Nanobody variants against an ATP synthase delta/epsilon subunit domain

A phenylalanine on a beta strand marked the binding site, offering an aromatic surface among aliphatic and charged neighbours. The target was an ATP synthase F1 complex delta/epsilon subunit N-terminal domain-containing protein from the Parcubacteria group. Every structure and every shift in binding described here was computed rather than measured.

Target sequence: MKLNIYSLKNVLYHGDATAVNCKTTSGEITVLDHHQPLISVLPKGVIKVTDAEQKDRYFEVASGFLEVRDKNEMRMLVEEQ

Starting nanobody (VHH): EVQLVESGGGLVQPGGSLRLSCAASGFTFDDYFMSWVRQAPGKGLEWIGRIVYVDFALYNPSLKSLVTISRDNSKNTLYLQMNSLRAEDTATYYCARDDIDDFDGSLGLESLDYWGQGTTVTVSS

The predicted pose of the binder on its target:
């Protein structure tokens, strides 16, 4: 998927991802390639991004929002920490 | 046609509170992020915050303790609640439609494609 993670003033991630793991208000989820459309609010927690080389990156957030869109795109808007 | 109409501005005493409204028409309100922006007399634009499709908003850190952004999608209305107002909060307040599809390094005002005419808030005794 094409993934963007934005904070208020920064782009925290821009590139390809094969998996995104995070907590939502409804439970922990892992978003894979070609996931159907989804909107969710994120509580305080850690976002784990797995790239095409199987490398993991971690982002600590105080809160956030995710959107899985068509065309294999995902974006997240977060408050860092 | 896209229209955004702010209301609720006026004169308020220091320490007071005020709630601004923005009535949206001419587009599918639920499909857009929305922002509040202000401009004090003789100063540049200051972004206040951005709300997504649901009850989640990001704020300018310098204003986070003073403001709350909300929306009512059933009424096509955006709100700005302001508390503990100070003289430096005197400004024209704008609502704007925020269409962030590719937010590549431009976190400023460039994603705001339609603006209201603004409502003026004066904080003075």
């Amino acid at each position: 998927m094409k993934l963007n993670i934005y904070s208020l003033k920064n782009v925290l991630y821009h590139g390809d991802a094969t998996a995104v793991n995070c907590k939502t208000t409804s439970g922990e989820i892992t978003v894979l390639d070609h996931h159907q459309p989804l909107i969710s609010v994120l509580p305080k927690g850690v976002i784990k991004v797995t790239d095409a080389e199987q490398k993991d990156r971690y982002f600590e957030v105080a809160s956030g929002f995710l959107e899985v869109r068509d065309k294999n795109e995902m974006r997240m808007l977060v408050e860092e920490q | 046609e896209v229209q955004l109409v702010e209301s609720g501005g006026g004169l308020v005493q220091p320490g007071g509170s005020l709630r601004l409204s923005c009535a949206a028409s001419g587009f599918t309100f639920d499909d857009y992020f929305m922002s509040w922006v202000r401009q004090a007399p003789g100063k540049g634009l200051e972004w206040i915050g951005r709300i997504v499709y649901v009850d989640f908003a990001l704020y300018n850190p310098s204003l986070k303790s003073l403001v709350t952004i909300s929306r009512d999608n059933s009424k096509n209305t955006l709100y700005l609640q302001m508390n503990s107002l100070r003289a430096e909060d005197t400004a024209t307040y704008y609502c704007a439609r925020d269409d962030i599809d590719d937010f590549d390094g431009s976190l400023g005002l460039e994603s705001l494609d339609y603006w209201g005419q603004g409502t003026t808030v004066t904080v003075s005794s």

Numbering ran sequentially along each chain, without an antibody scheme. Each step was made from, and compared with, the best design so far, called the parent sequence.

Step 1 combined F33W and Y53F, and the predicted effect was strongly negative. In the parent sequence, F33 of CDR1 rested against target F65, R75 and L77. Y53 of CDR2 lay against target I39, F65 and E67 and hydrogen-bonded to E67 and R75. The variant could not be placed reliably on the target. The bulkier ring at 33, the missing hydroxyl at 53, or both could have been responsible.

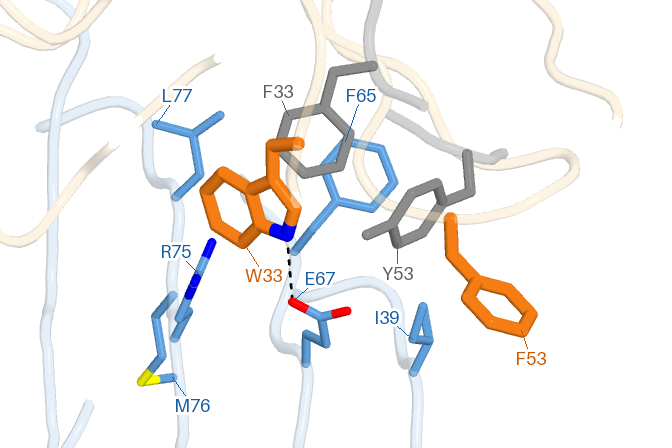
F33W and Y53F near target F65, E67, R75 and L77, with old side chains gray, new ones orange and target residues blue. Only one of the repeated predictions is pictured each time, with dashes for its possible hydrogen bonds; only those that persist from model to model count as bonds in the text.

Step 2, Y53D, was predicted to bind far worse. No dependable binding geometry emerged. Aspartate had no ring to lay against target F65, and it would have brought a negative charge near target E67, plausibly replacing a hydrogen bond with repulsion.

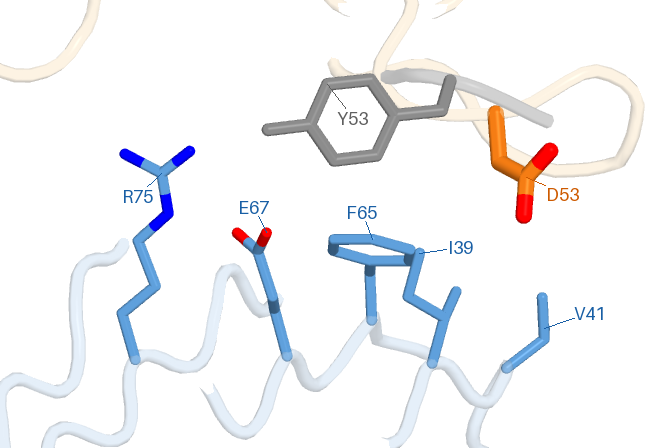
Y53D overlaid on the parent pose, beside target I39, F65, E67 and R75.

With F33S in step 3, the nanobody was much less likely to bind, by the model, and its position became uncertain. A small, polar serine could hardly cover target F65, L77 and the aliphatic stem of R75 as phenylalanine had, which suggested that burying this patch mattered.

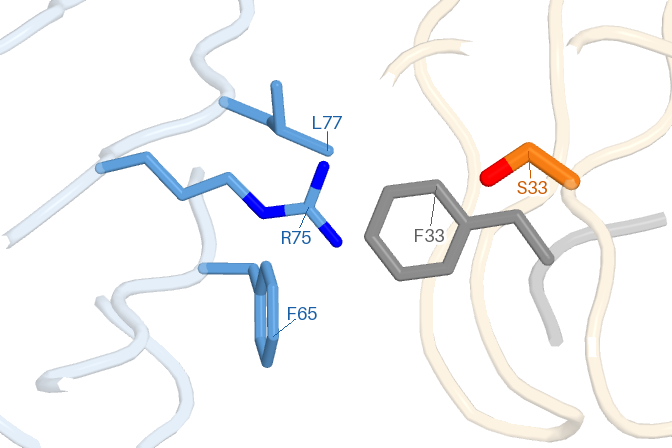
F33S with target F65, R75 and L77.

Step 4 made I100V in CDR3, a change predicted to diminish binding. Valine kept isoleucine's backbone hydrogen bond to target R75 and also packed against that arginine, while framework P61 lost contact with target L8. The shorter side chain may have altered how the nanobody sat, but the local contacts did not explain the decline.

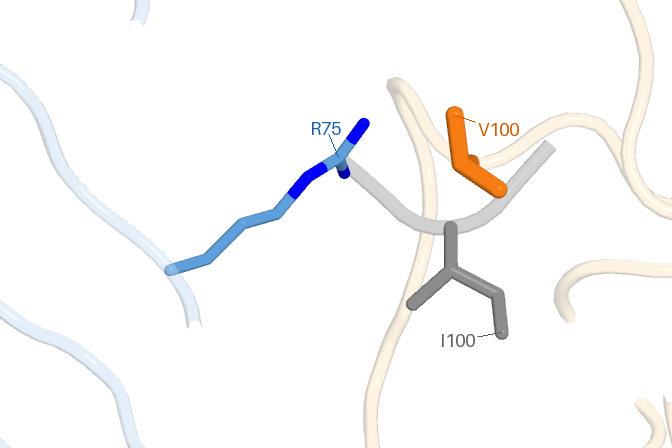
I100V next to target R75.

Step 5 brought F33T, F56Q and D102I together, with a large negative predicted effect. F56 of CDR2 had covered target V41, S63, G64 and F65, whereas D102 of CDR3 had only grazed target Y6. The variant had no trustworthy pose. Swapping aromatic rings for polar groups around target F65 was a likely cause, though no single change could be blamed.

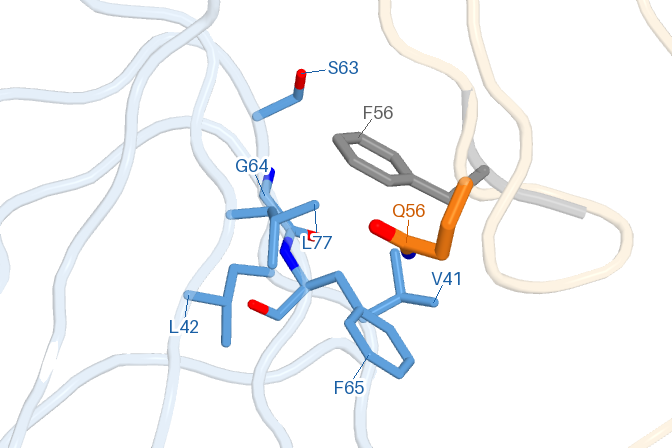
F56Q superimposed on the parent pose, near target V41, S63, G64 and F65.

The variant in step 6 carried V52F, Y53P and L109D and was predicted to bind much worse. V52 of CDR2 had touched target F65, while L109 of CDR3 had no lasting target contact. No clear complex resulted. Phenylalanine may have crowded position 52, and proline removed the tyrosine's ring and hydroxyl while possibly distorting the loop, but these effects could not be separated.

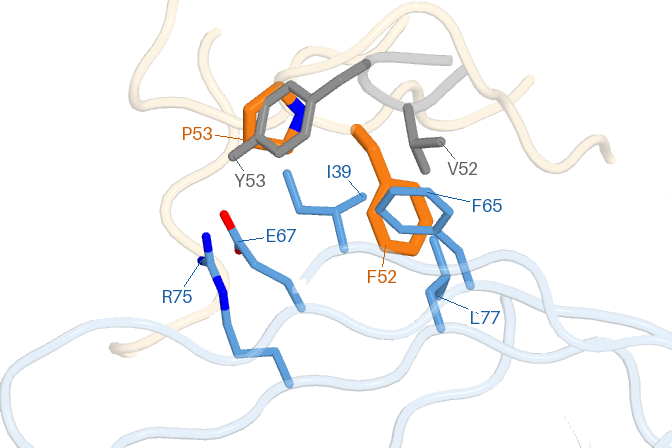
V52F and Y53P facing target I39, F65, E67, R75 and L77.

In step 7, R50Q, Y53T and F103N were predicted to diminish binding sharply. R50 of CDR2 had brushed target L77, and F103 of CDR3 had leaned on target Y6. The variant's placement was unreliable. Threonine was probably too short to reach target E67 and R75 as tyrosine had, although the other changes may have contributed.

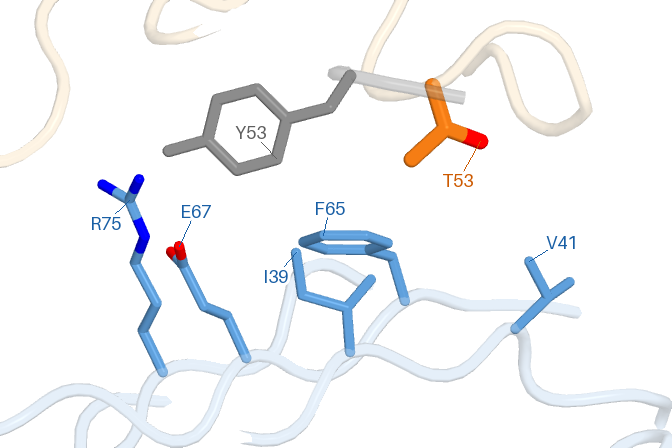
Y53T among target I39, F65, E67 and R75.

Step 8 was V52I, and its predicted effect was heavily negative. Isoleucine added just a methylene group to the valine that met target F65, yet the model no longer settled on a pose. Since both side chains were hydrophobic and beta-branched, a tight limit on space seemed the simplest reading.

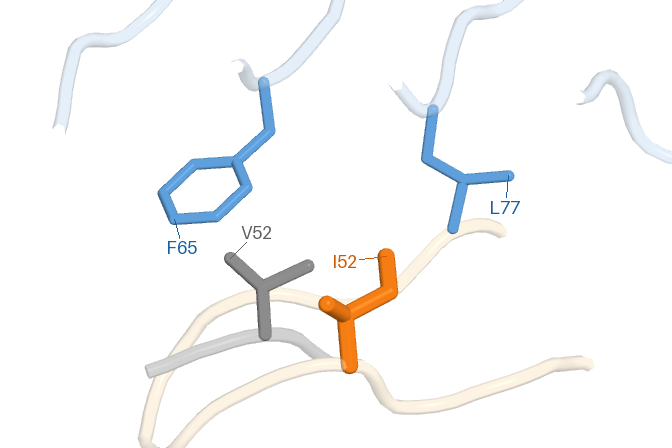
V52I beside target F65 and L77.

Y59W and D104V, in step 9, left the nanobody far less likely to bind, by the model. Y59 of CDR2 had made only glancing contact with target L8, and D104 of CDR3 had no steady partner on the target. The variant nonetheless lacked a credible pose. The contacts did not account for this, and an effect on loop shape was only a possibility.

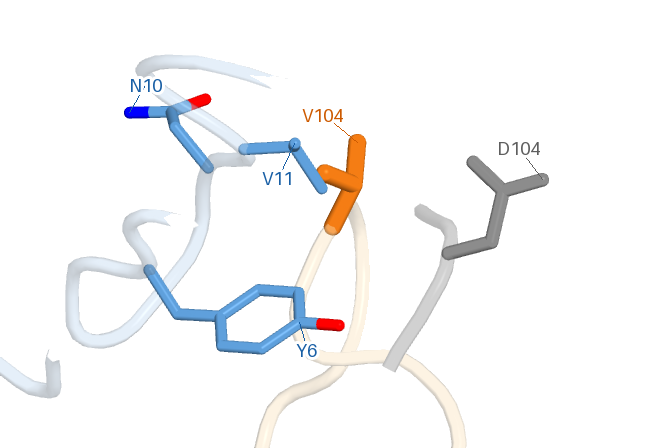
D104V laid onto the parent pose, near target Y6, N10 and V11.

Step 10 tried V52L, which was predicted to bind far worse. As with isoleucine, valine's contact with target F65 gave way to an unresolved interface. Moving the branch point had not helped, consistent with size being the difficulty.

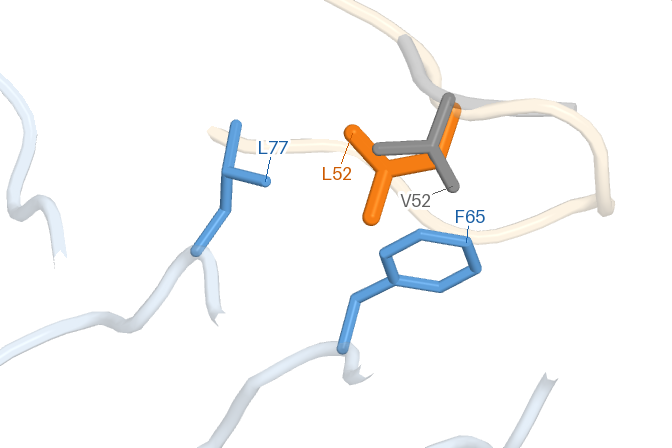
V52L with target F65 and L77.

Step 11, F56Y, was predicted to boost binding. Tyrosine preserved the ring's contacts with target V41, S63, G64 and F65, and added hydrogen bonds to S63 and the backbone of G64. Its hydroxyl apparently suited the polar rim of this hydrophobic patch. The variant became the parent sequence.

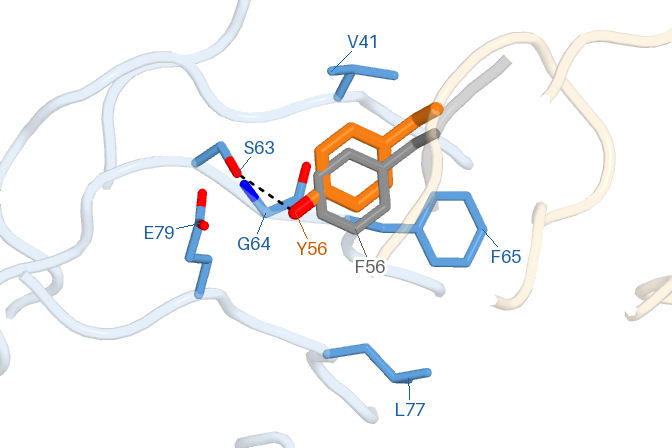
F56Y against target V41, S63, G64 and F65.

Step 12 paired Y56F with I100L, and the predicted effect was positive. Position 56 gave up its hydrogen bonds but kept its packing. At 100, the backbone hydrogen bond to target R75 was replaced by leucine resting on target Y6, and the pose shifted. L58 of CDR2 gained contacts with target S7, L8 and V78. Binder Y53, P61 and F103 parted from target I39, L8 and Y6, respectively.

Because Y56F restored the original residue, this variant differed from the start only by I100L, so leucine accounted for the gain over the start. Its different branching may have allowed a better seating on the target. Tyrosine at 56 was never tried alongside it. The variant with F56 and L100 became the parent sequence.

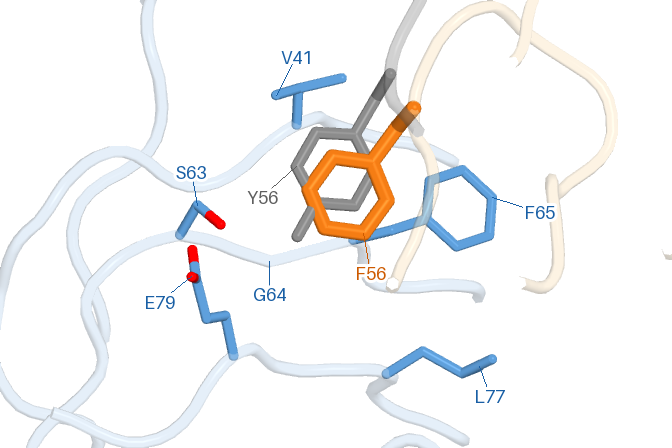
Y56F against target V41, S63, G64 and F65.

With V52L, D101L and D102Y, step 13 was predicted to diminish binding greatly. In the shifted pose, binder D101 had lost its earlier salt bridges to target R69 and R75. D102 instead formed a salt bridge with target R75 and hydrogen bonds with target Y6. The variant found no convincing position. Removing that carboxylate could have been costly, but V52L alone had already been very unfavorable in step 10, so the cause remained open.

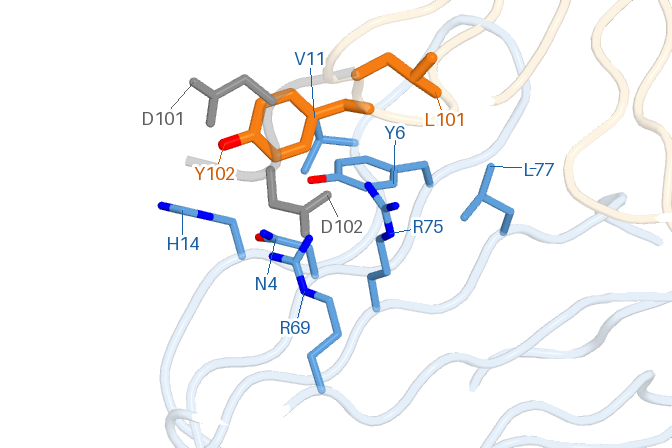
D101L and D102Y overlaid on the parent pose, near target Y6, R69 and R75.

Step 14 introduced D30S, F103Q and L107E, and the nanobody was more likely to bind, by the model. Position 30 in CDR1 had no persistent target contact before or after. F103 had been lying against target K2 and E73, and glutamine instead hydrogen-bonded to E73. L107 of CDR3 had touched target Y6, N10 and V11, of which glutamate retained only V11. Polar side chains may have suited this edge of the site, but no change was tested alone. All three were carried into the parent sequence.

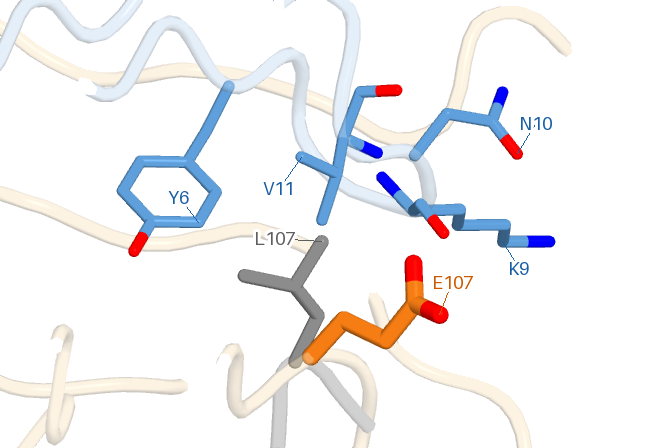
L107E alongside target Y6, K9, N10 and V11.

For Y53L, in step 15, the predicted effect was strongly negative. Leucine still met target F65, but lost the tyrosine's packing against target E67 and its hydrogen bonds to E67 and R75. Binder V54 also came away from target F65, and binder L58 from target S7 and L8, although L100 gained contact with target L77. Hydrophobic contact alone appeared insufficient at 53.

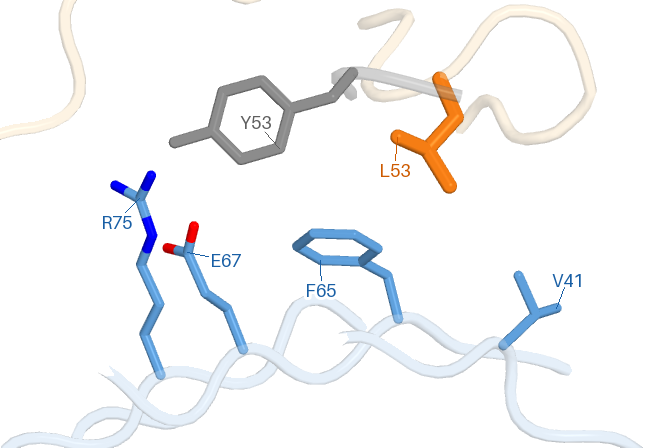
Y53L near target V41, F65, E67 and R75.

Step 16, V52Q, gave a variant predicted to bind much worse. Valine had still been tucked against target F65, and with glutamine the complex was poorly defined. A longer, polar side chain probably fitted this small hydrophobic space no better than the other larger residues had.

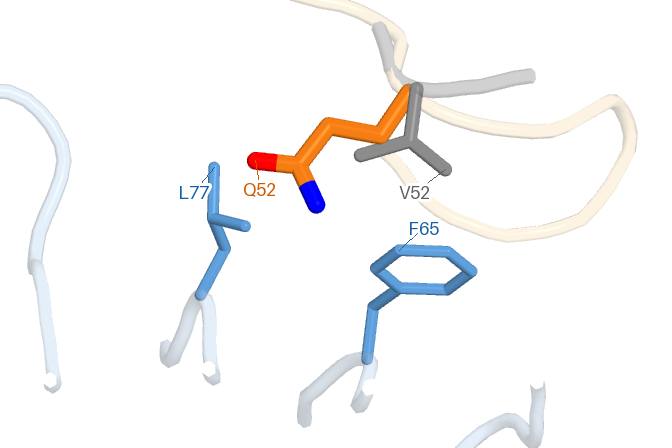
V52Q superimposed on the parent pose, beside target F65 and L77.

The best design overall came from step 14. It differed from the start by D30S, I100L, F103Q and L107E, was predicted to bind far better, and had a confidently modelled interface.

Final sequence: EVQLVESGGGLVQPGGSLRLSCAASGFTFSDYFMSWVRQAPGKGLEWIGRIVYVDFALYNPSLKSLVTISRDNSKNTLYLQMNSLRAEDTATYYCARDDLDDQDGSEGLESLDYWGQGTTVTVSS

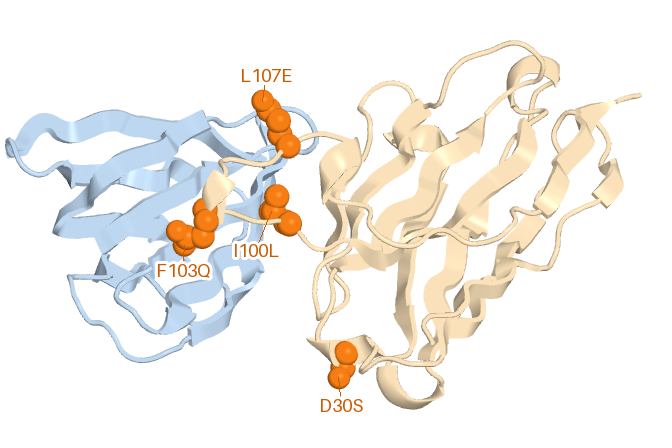
The whole final complex, with the target pale blue, the binder pale orange and side chains differing from the start as orange spheres.

The predictions favored a binder that enclosed target F65 with phenylalanine at 33, valines at 52 and 54, tyrosine at 53 and an aromatic ring at 56. Y53 supplied both packing and hydrogen bonds to target E67 and R75. At 56, tyrosine helped in the starting pose, while the best design had phenylalanine. Around this core, binder W47 and L58 covered target L8, with L58 extending to target L77 and V78, and binder K64 paired with target E79. These supporting residues, like V54, were never varied.

In CDR3, the predictions favored leucine at 100 against target Y6. The best design also had an acidic D102 facing target R69 and R75, and a polar Q103 bonded to target E73, though their individual contributions were not isolated. The changes to avoid, by the model, were enlarging V52, replacing Y53 with a residue lacking its ring and hydroxyl, making position 33 small and polar, and shortening position 100 to valine.